# Redesigning a nanobody against an HTH arsR-type domain-containing protein

Target, an HTH arsR-type domain-containing protein: MDSVELLLHPVRLRIVQTFLGDRTLTTSELSAELDDIPPGSLYRHVARMVDAEVLEIVAERRIRGTIERTYRLRLTAAQITPEQLATMSTEDHRRAFTAFVAGLLADFDRYLERDEIDYVRDGVGYRVAGMWLDDAEFIEFIEDLSRVVAPRLANGPAPGRVRRTVRTFHIPAGPDPTPEPPATDERE

Starting nanobody, numbered sequentially rather than by an antibody scheme: DVQLVESGGGLVQPGGSLRLSCAASGDTSGLFSMGWYRQAPGKQRELVATIRISGRTNYADSVKGRFTISRDNAKNTVYLQMNSLRPEDTAVYYCNAYKLLGGWAAKDYWGQGTLVTVSS

The two are predicted to dock like this:
Amino acid sequence: MDSVELLLHPVRLRIVQTFLGDRTLTTSELSAELDDIPPGSLYRHVARMVDAEVLEIVAERRIRGTIERTYRLRLTAAQITPEQLATMSTEDHRRAFTAFVAGLLADFDRYLERDEIDYVRDGVGYRVAGMWLDDAEFIEFIEDLSRVVAPRLANGPAPGRVRRTVRTFHIPAGPDPTPEPPATDERE
Amino acid sequence: DVQLVESGGGLVQPGGSLRLSCAASGDTSGLFSMGWYRQAPGKQRELVATIRISGRTNYADSVKGRFTISRDNAKNTVYLQMNSLRPEDTAVYYCNAYKLLGGWAAKDYWGQGTLVTVSS
Repeated sequence: MDSVELLLHPVRLRIVQTFLGDRTLTTSELSAELDDIPPGSLYRHVARMVDAEVLEIVAERRIRGTIERTYRLRLTAAQITPEQLATMSTEDHRRAFTAFVAGLLADFDRYLERDEIDYVRDGVGYRVAGMWLDDAEFIEFIEDLSRVVAPRLANGPAPGRVRRTVRTFHIPAGPDPTPEPPATDERE
Repeated sequence: DVQLVESGGGLVQPGGSLRLSCAASGDTSGLFSMGWYRQAPGKQRELVATIRISGRTNYADSVKGRFTISRDNAKNTVYLQMNSLRPEDTAVYYCNAYKLLGGWAAKDYWGQGTLVTVSS
């Protein structure tokens, strides 16, 4: 199973997202966080992800005659490369985007179930920007984001740390046909 | 993988000039910024200069006005022109390239280094 096949399946994408942040989770903990997914289905997906070496078993313990396993994500194996993105069909991209949004909705619903919430301290925000960038400027912007984010991904769980998630989605928005730049073909 | 090969180091007198080059080969898709770092004996590696694919540059204060970084994107090659060299510029100079691998994963690639010695 390659990472494209993995991320095109909504349940497996949600499992990947649950493990982000260098987490280790038991099967019970995973099932509790993904409680809208039947346990049998969840465990079959976990087994496939272990076989594909996207998840790894990092501990086992015996509980009343059964084995409880603890898992961790192999982050590099869960990446879609630019080459893989280029080969995906339009329908594949629709499925991937739907899974991305569904995961966000599920996470926010779980967040809203907390007994006490401080939205501002927690950093909740609905942030949208439109930016006019040429290709080189856009590449530079993506590099800047990577340099902000990537070092923090090296942090593991520790006392006083709270797991925080950030999702980004970038697409070109064609010229605004009204009332934006002169849409004259002479610029062509 | 990306391989970075530096050239142009050597021995030079104070006040002299050298030009370093670094060529990237292998899987060079997705290279972002390139740059030069240096490490003198007993010291930590420090930034000298960077250049983005856009041509935007950044320099350490200690080299501003004396060093110039430039880049040929078609050849995936970065250059460091070093003028008015001083004994404190003596170091191993390392080429660096930053590459986005997918998602938020990124990697710095490093060359083997080229020695620059400024001494009379």

No binder here was made or tested; all structures and binding effects are predictions.

## S33->T/A105->L

According to the structural model, S33->T/A105->L increased binding over the starting design. In the binder's CDR3, A105 had made no lasting contact, whereas the longer leucine nestled against target L75, T76 and Q79, plausibly adding buried nonpolar surface. In CDR1, threonine kept serine's hydrogen bonds to target E143 but lost the one to R147. Both substitutions were carried forward, making this mutant the reference, the design to beat.

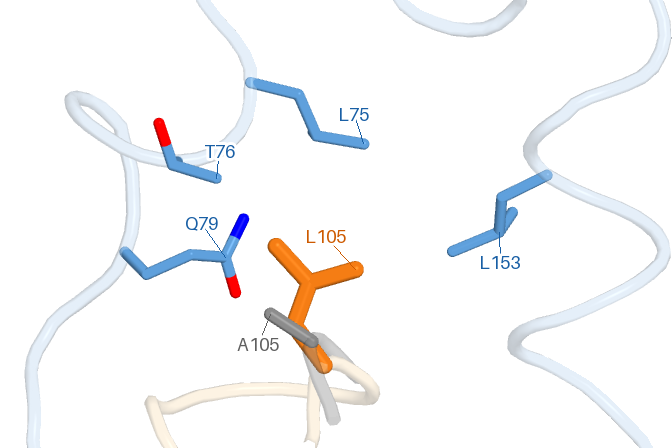
A105->L beside target L75, T76 and Q79, with the old side chain gray, the new one orange and target residues blue. Dashes in these pictures mark polar contacts in a single prediction; the text follows the consensus of the predictions, so the two can differ.

## Y98->F/W104->F

For Y98->F/W104->F, the forecast was a probable impairment. Without its hydroxyl, the ring at CDR3 position 98 still lay against target E143 and R147. The smaller ring at 104 kept target L145, V149 and T168 but no longer reached V166. In CDR2, binder R52 also lost its salt bridge to target E140.

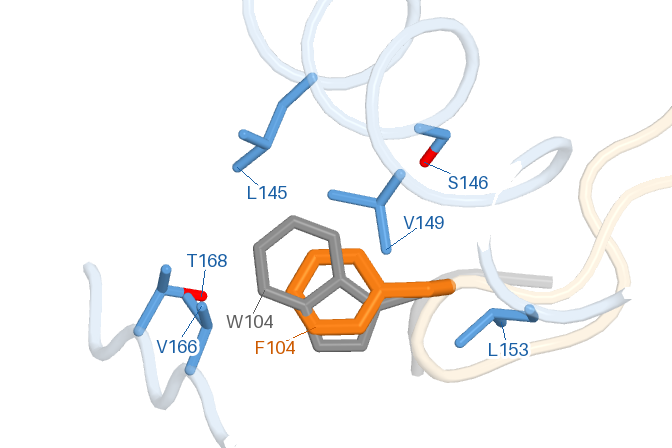
W104->F near target L145, V149, V166 and T168.

## F32->Y/G103->R

With F32->Y/G103->R applied, predicted binding went down. Binder F32 had rested on target I139, I142 and E143; tyrosine lost I142, perhaps because a hydroxyl suits that greasy neighbor poorly. Arginine traded the backbone hydrogen bond between binder G103 and target Q79 for packing on Q79 and a bond to the backbone of target A78.

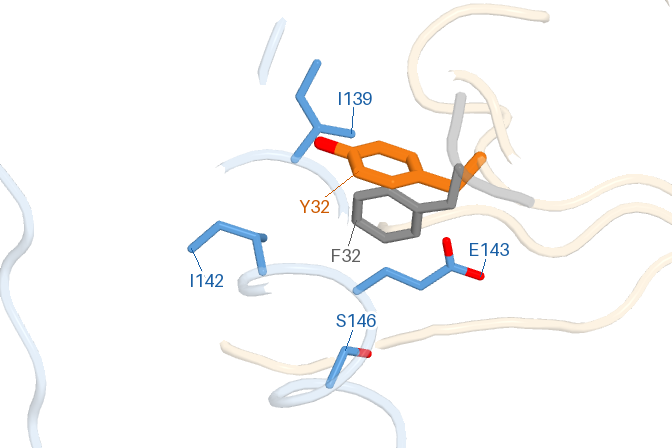
F32->Y beside target I139, I142 and E143.

## R52->L/I53->E/Y98->L/G103->D

On this prediction, R52->L/I53->E/Y98->L/G103->D made binding far weaker, and no reliable complex emerged. Binder R52 had formed salt bridges with target E140, E143 and D144, while I53 touched A136, I139 and E140. Removing a positive charge and adding a negative one beside this acidic helix probably hurt, though the CDR3 substitutions may have contributed.

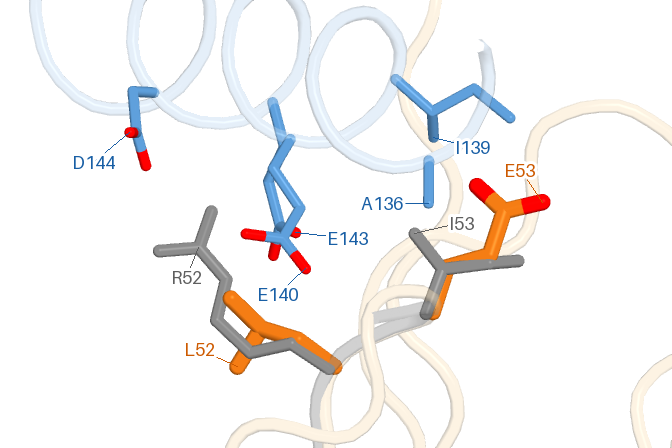
R52->L/I53->E laid onto the reference pose, near target I139, E140, E143 and D144.

## S54->K/R56->T

When the binder took on S54->K/R56->T, its modelled engagement was impaired. Lysine at CDR2 position 54 gave up serine's side-chain hydrogen bond to target E140 but made salt bridges with D134 and E137. Threonine only grazed E140, losing the salt bridge from R56, and binder R52 lost its bridge to E140 too. The new charge pairs apparently did not compensate.

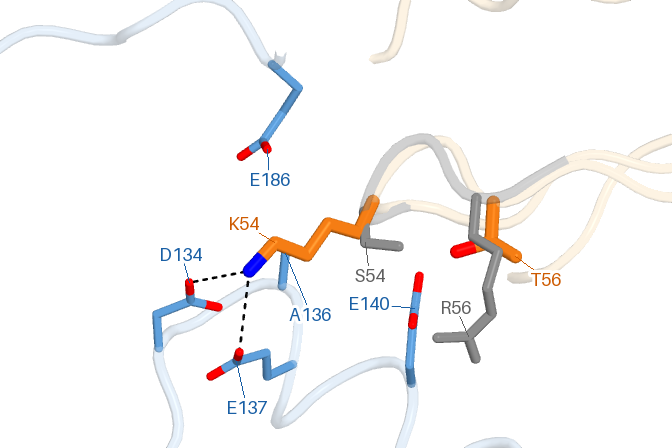
S54->K/R56->T near target D134, A136, E137 and E140.

## R52->H/G103->I

The model had R52->H/G103->I decreasing binding sharply, with no dependable placement on the target. Histidine is shorter than arginine and mostly neutral, a poor substitute opposite target E140, E143 and D144. Bulky isoleucine may also have disturbed the backbone through which binder G103 bonded to target Q79.

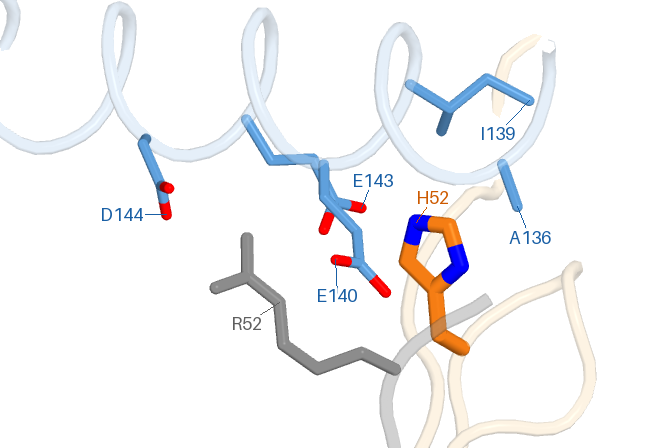
R52->H facing target E140, E143 and D144.

## D27->Y/S54->N/Y98->G/L100->I

The computed verdict on D27->Y/S54->N/Y98->G/L100->I was a probable severe impairment. The binder shifted, and position 54 left target E140 for A154. Binder Y98 and L100 had lain against target E143/R147 and P82, respectively; their replacements merely brushed T76. Tyrosine at 27 removed a negative charge near target E83 but found no stable partner.

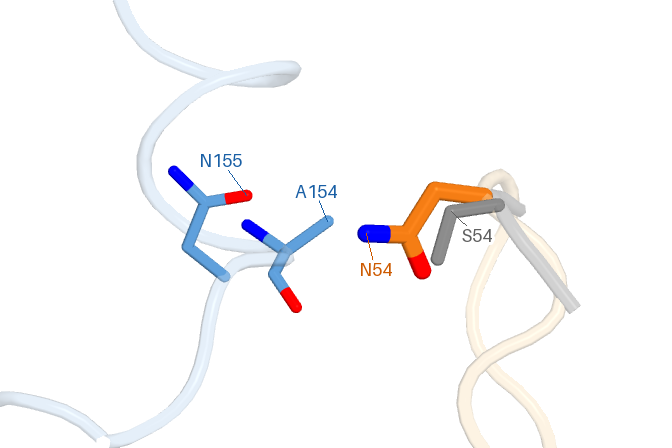
S54->N near target A154 and N155, with the old binder laid onto the new pose.

## Y98->S/L100->Y

Applying Y98->S/L100->Y sent predicted binding down. Serine hardly reached target E143 and lost the ring's contact with R147. Tyrosine at 100 kept target P82 and added I142, but apparently could not make up the difference. Binder R52 also ended up near the similarly charged target R147.

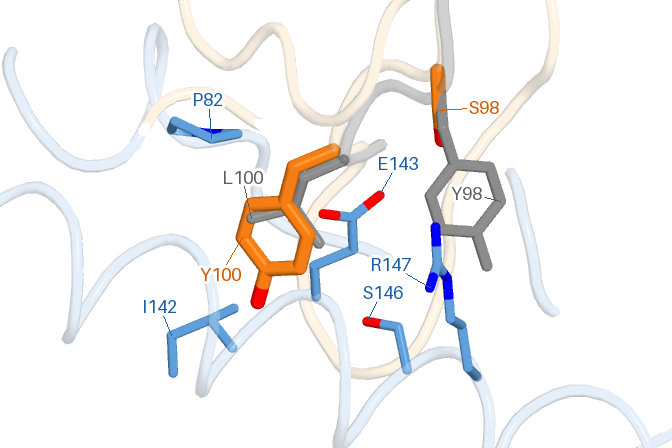
Y98->S/L100->Y among target P82, I142, E143 and R147.

## D27->K/T33->D/Y98->I/W104->F

D27->K/T33->D/Y98->I/W104->F was predicted to make binding much weaker, leaving no trustworthy pose. Lysine at 27 might have complemented target E83, but aspartate at 33 put an acid where threonine had hydrogen-bonded to target E143, inviting repulsion. The binder also lost its ring at 98 and had a smaller one at 104.

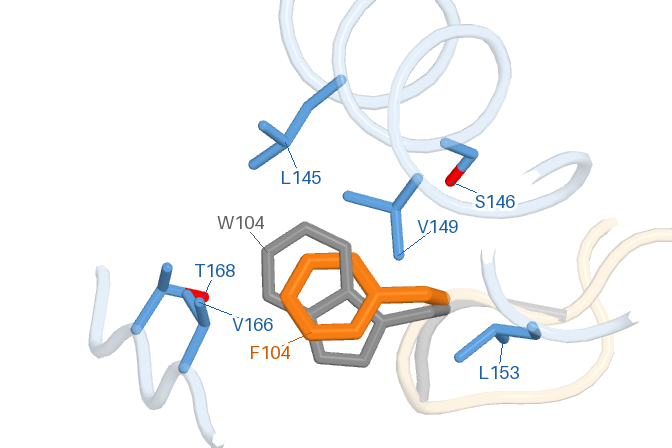
W104->F with target L145, V149, V166 and T168.

## L31->R/L101->F

With L31->R/L101->F, the binder's engagement was likely impaired. Arginine at the previously unengaged position 31 only skimmed target I139, and phenylalanine lost L101's faint contact with target T81 and P82. The cost may have been indirect: neighboring binder F32 came away from target I139, I142 and E143.

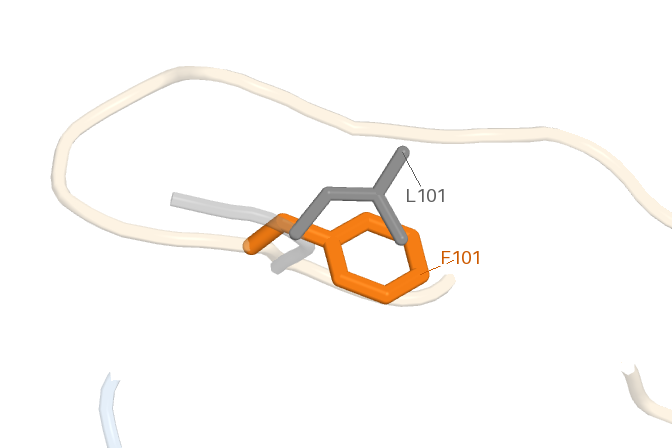
L101->F, with no target residue close enough to be drawn.

## T33->S/L105->P

According to the model, T33->S/L105->P greatly decreased binding, and no convincing complex formed. Serine at 33 had hydrogen-bonded to target E143 in the starting design, so proline was the likelier cause. It removed the leucine lying against target L75, T76 and Q79 and would constrain the CDR3 backbone.

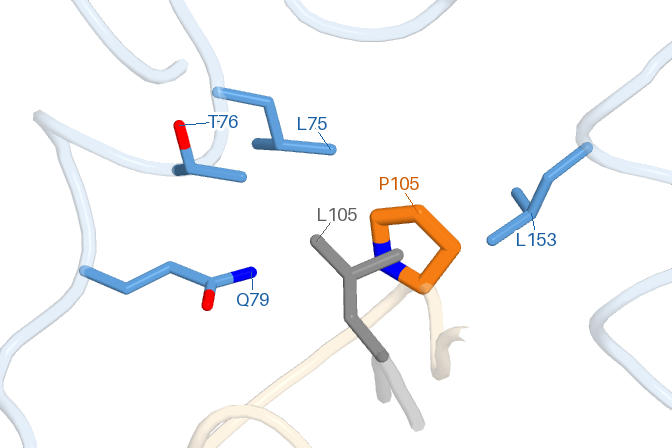
L105->P near target L75, T76 and Q79.

## T33->H/R52->Y/R56->N/L100->I

For T33->H/R52->Y/R56->N/L100->I, the outlook was a probable large impairment, with the binder's position unresolved. Neither tyrosine nor asparagine could replace the arginines' salt bridges to the target's acidic helix. Histidine may also have crowded target E143, while the effect of isoleucine near target P82 was unclear.

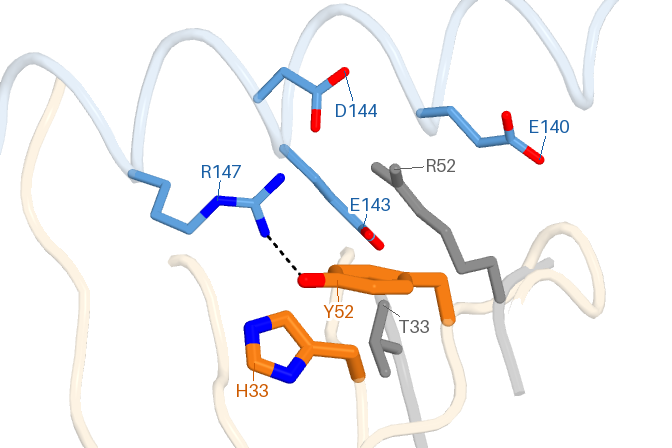
T33->H/R52->Y beside target E140, E143, D144 and R147.

## F32->L/I53->L/S54->K/W104->F

Once F32->L/I53->L/S54->K/W104->F was applied, predicted binding went up. Binder L32 kept only target E143, L53 kept only I139, and K54 rested on A136 instead of hydrogen-bonding to E140. Binder F104 held target L145, V149 and T168 but not V166. Elsewhere, binder R56 gained packing on target E140 and Y98 regained a hydrogen bond to S146 seen in the starting design.

With so much contact lost, these changes do not readily explain the gain. K54 and F104 had both appeared in poorer mutants, suggesting that context mattered. All four substitutions passed into the new reference.

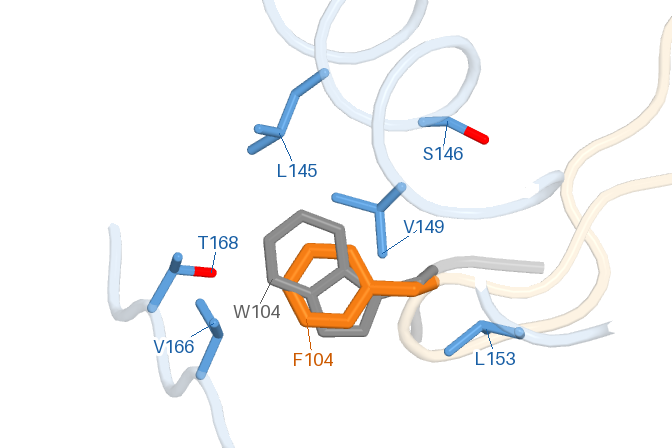
W104->F against target L145, V149, V166 and T168.

## Y98->L/L101->Q

On this prediction, Y98->L/L101->Q made binding far weaker, with no credible pose. Leucine offered neither the flat ring that lay along target E143 and R147 nor the hydroxyl for S146. Binder L101 had only grazed target Q79, T81 and P82, making position 98 the stronger suspect.

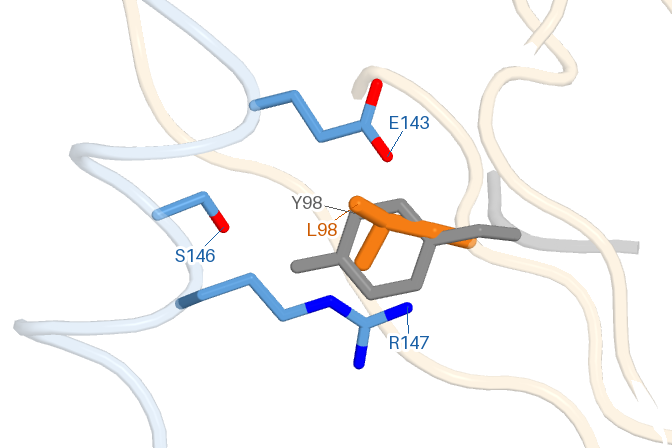
Y98->L near target E143, S146 and R147.

## L53->I/Y98->H

Taking on L53->I/Y98->H left the binder's modelled engagement badly impaired. Histidine kept contact with target E143 and R147 but missed the hydrogen bond to S146. Isoleucine at 53 lost target I139, despite having reached it in earlier designs, and binder R56 lost its packing on target E140.

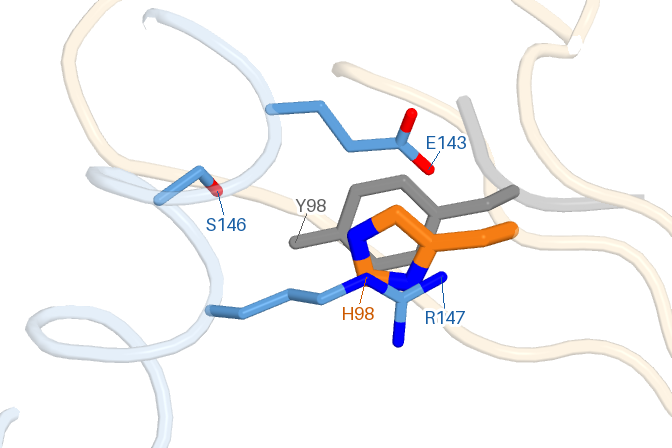
Y98->H beside target E143, S146 and R147.

## L32->V/L53->F/F104->N/L105->D

In the model, L32->V/L53->F/F104->N/L105->D decreased binding steeply, and the binder found no reliable position. Asparagine and aspartate replaced nonpolar groups that had covered target L145, V149 and L75, where burying polar atoms would probably be costly. The size changes at binder positions 32 and 53, by target E143 and I139, could not be judged separately.

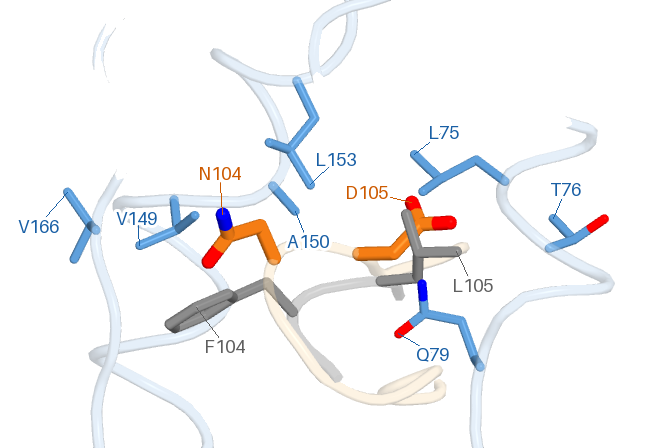
F104->N/L105->D laid onto the reference pose, near target L75, T76, Q79 and V149.

## T33->S/Y98->F/K99->I/F104->W

T33->S/Y98->F/K99->I/F104->W came out as a probable major impairment. Serine added a hydrogen bond to target R147, while phenylalanine at 98 touched target S146 without bonding to it. Tryptophan reached the same target residues as F104, and position 99 stayed out of contact. Such modest differences do not explain the size of the drop.

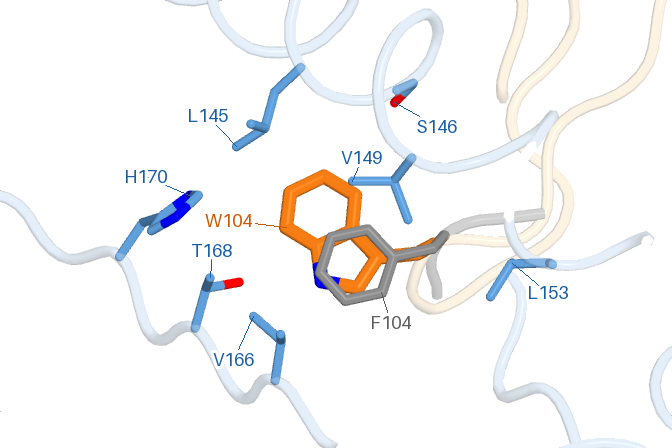
F104->W among target L145, V149 and T168.

## G103->D/F104->Y

With G103->D/F104->Y applied, computed binding fell. Tyrosine kept the ring's packing and added hydrogen bonds to target T168 and, through its backbone, S146. Aspartate, however, lost glycine's backbone bond to target Q79 and scarcely touched it. The extra bonds may not have offset that loss or the cost of burying a hydroxyl.

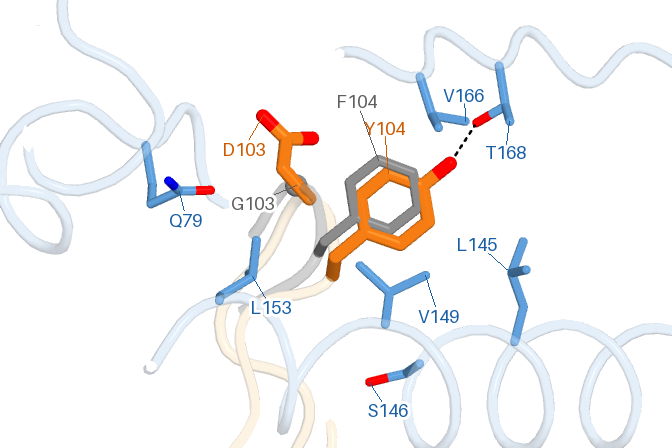
G103->D/F104->Y near target Q79, L145, S146, V149 and T168.

## What this target wants from a binder

The best design carried F32->L/S33->T/I53->L/S54->K/W104->F/A105->L. It was predicted to bind far better than the start, with moderate confidence in its interface.

Final sequence: DVQLVESGGGLVQPGGSLRLSCAASGDTSGLLTMGWYRQAPGKQRELVATIRLKGRTNYADSVKGRFTISRDNAKNTVYLQMNSLRPEDTAVYYCNAYKLLGGFLAKDYWGQGTLVTVSS

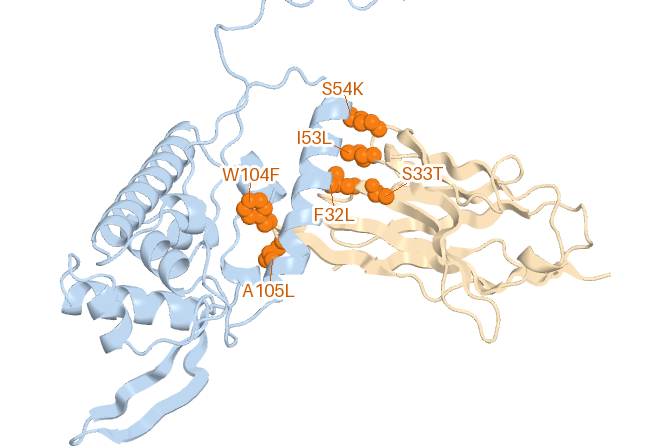
The final complex, with the target pale blue, the binder pale orange and side chains that differ from the start as orange spheres.

Substitutions always came in groups, so preferences at single positions are inferences. Against the target's acidic helix, the predictions favored arginines: binder R52 for E143 and D144, and R56 for E140. Every mutant that replaced R52 lost a reliable pose. Nearby, they favored a small hydroxyl side chain at binder position 33 for target E143. The best design also set leucines 32 and 53 against target E143 and I139, and K54 against A136.

In CDR3, the predictions favored tyrosine at 98, its ring along target E143 and R147 and its hydroxyl available to S146; no mutant replacing it improved. They also favored glycine at 103, bonding through its backbone to target Q79, a nonpolar aromatic ring at 104 for target L145, V149 and T168, and leucine at 105 for target L75, T76 and Q79.

The predictions argued against acids facing the acidic helix, small polar groups or proline in place of the nonpolar CDR3 contacts, and trading established interactions for extra hydrogen bonds or salt bridges elsewhere.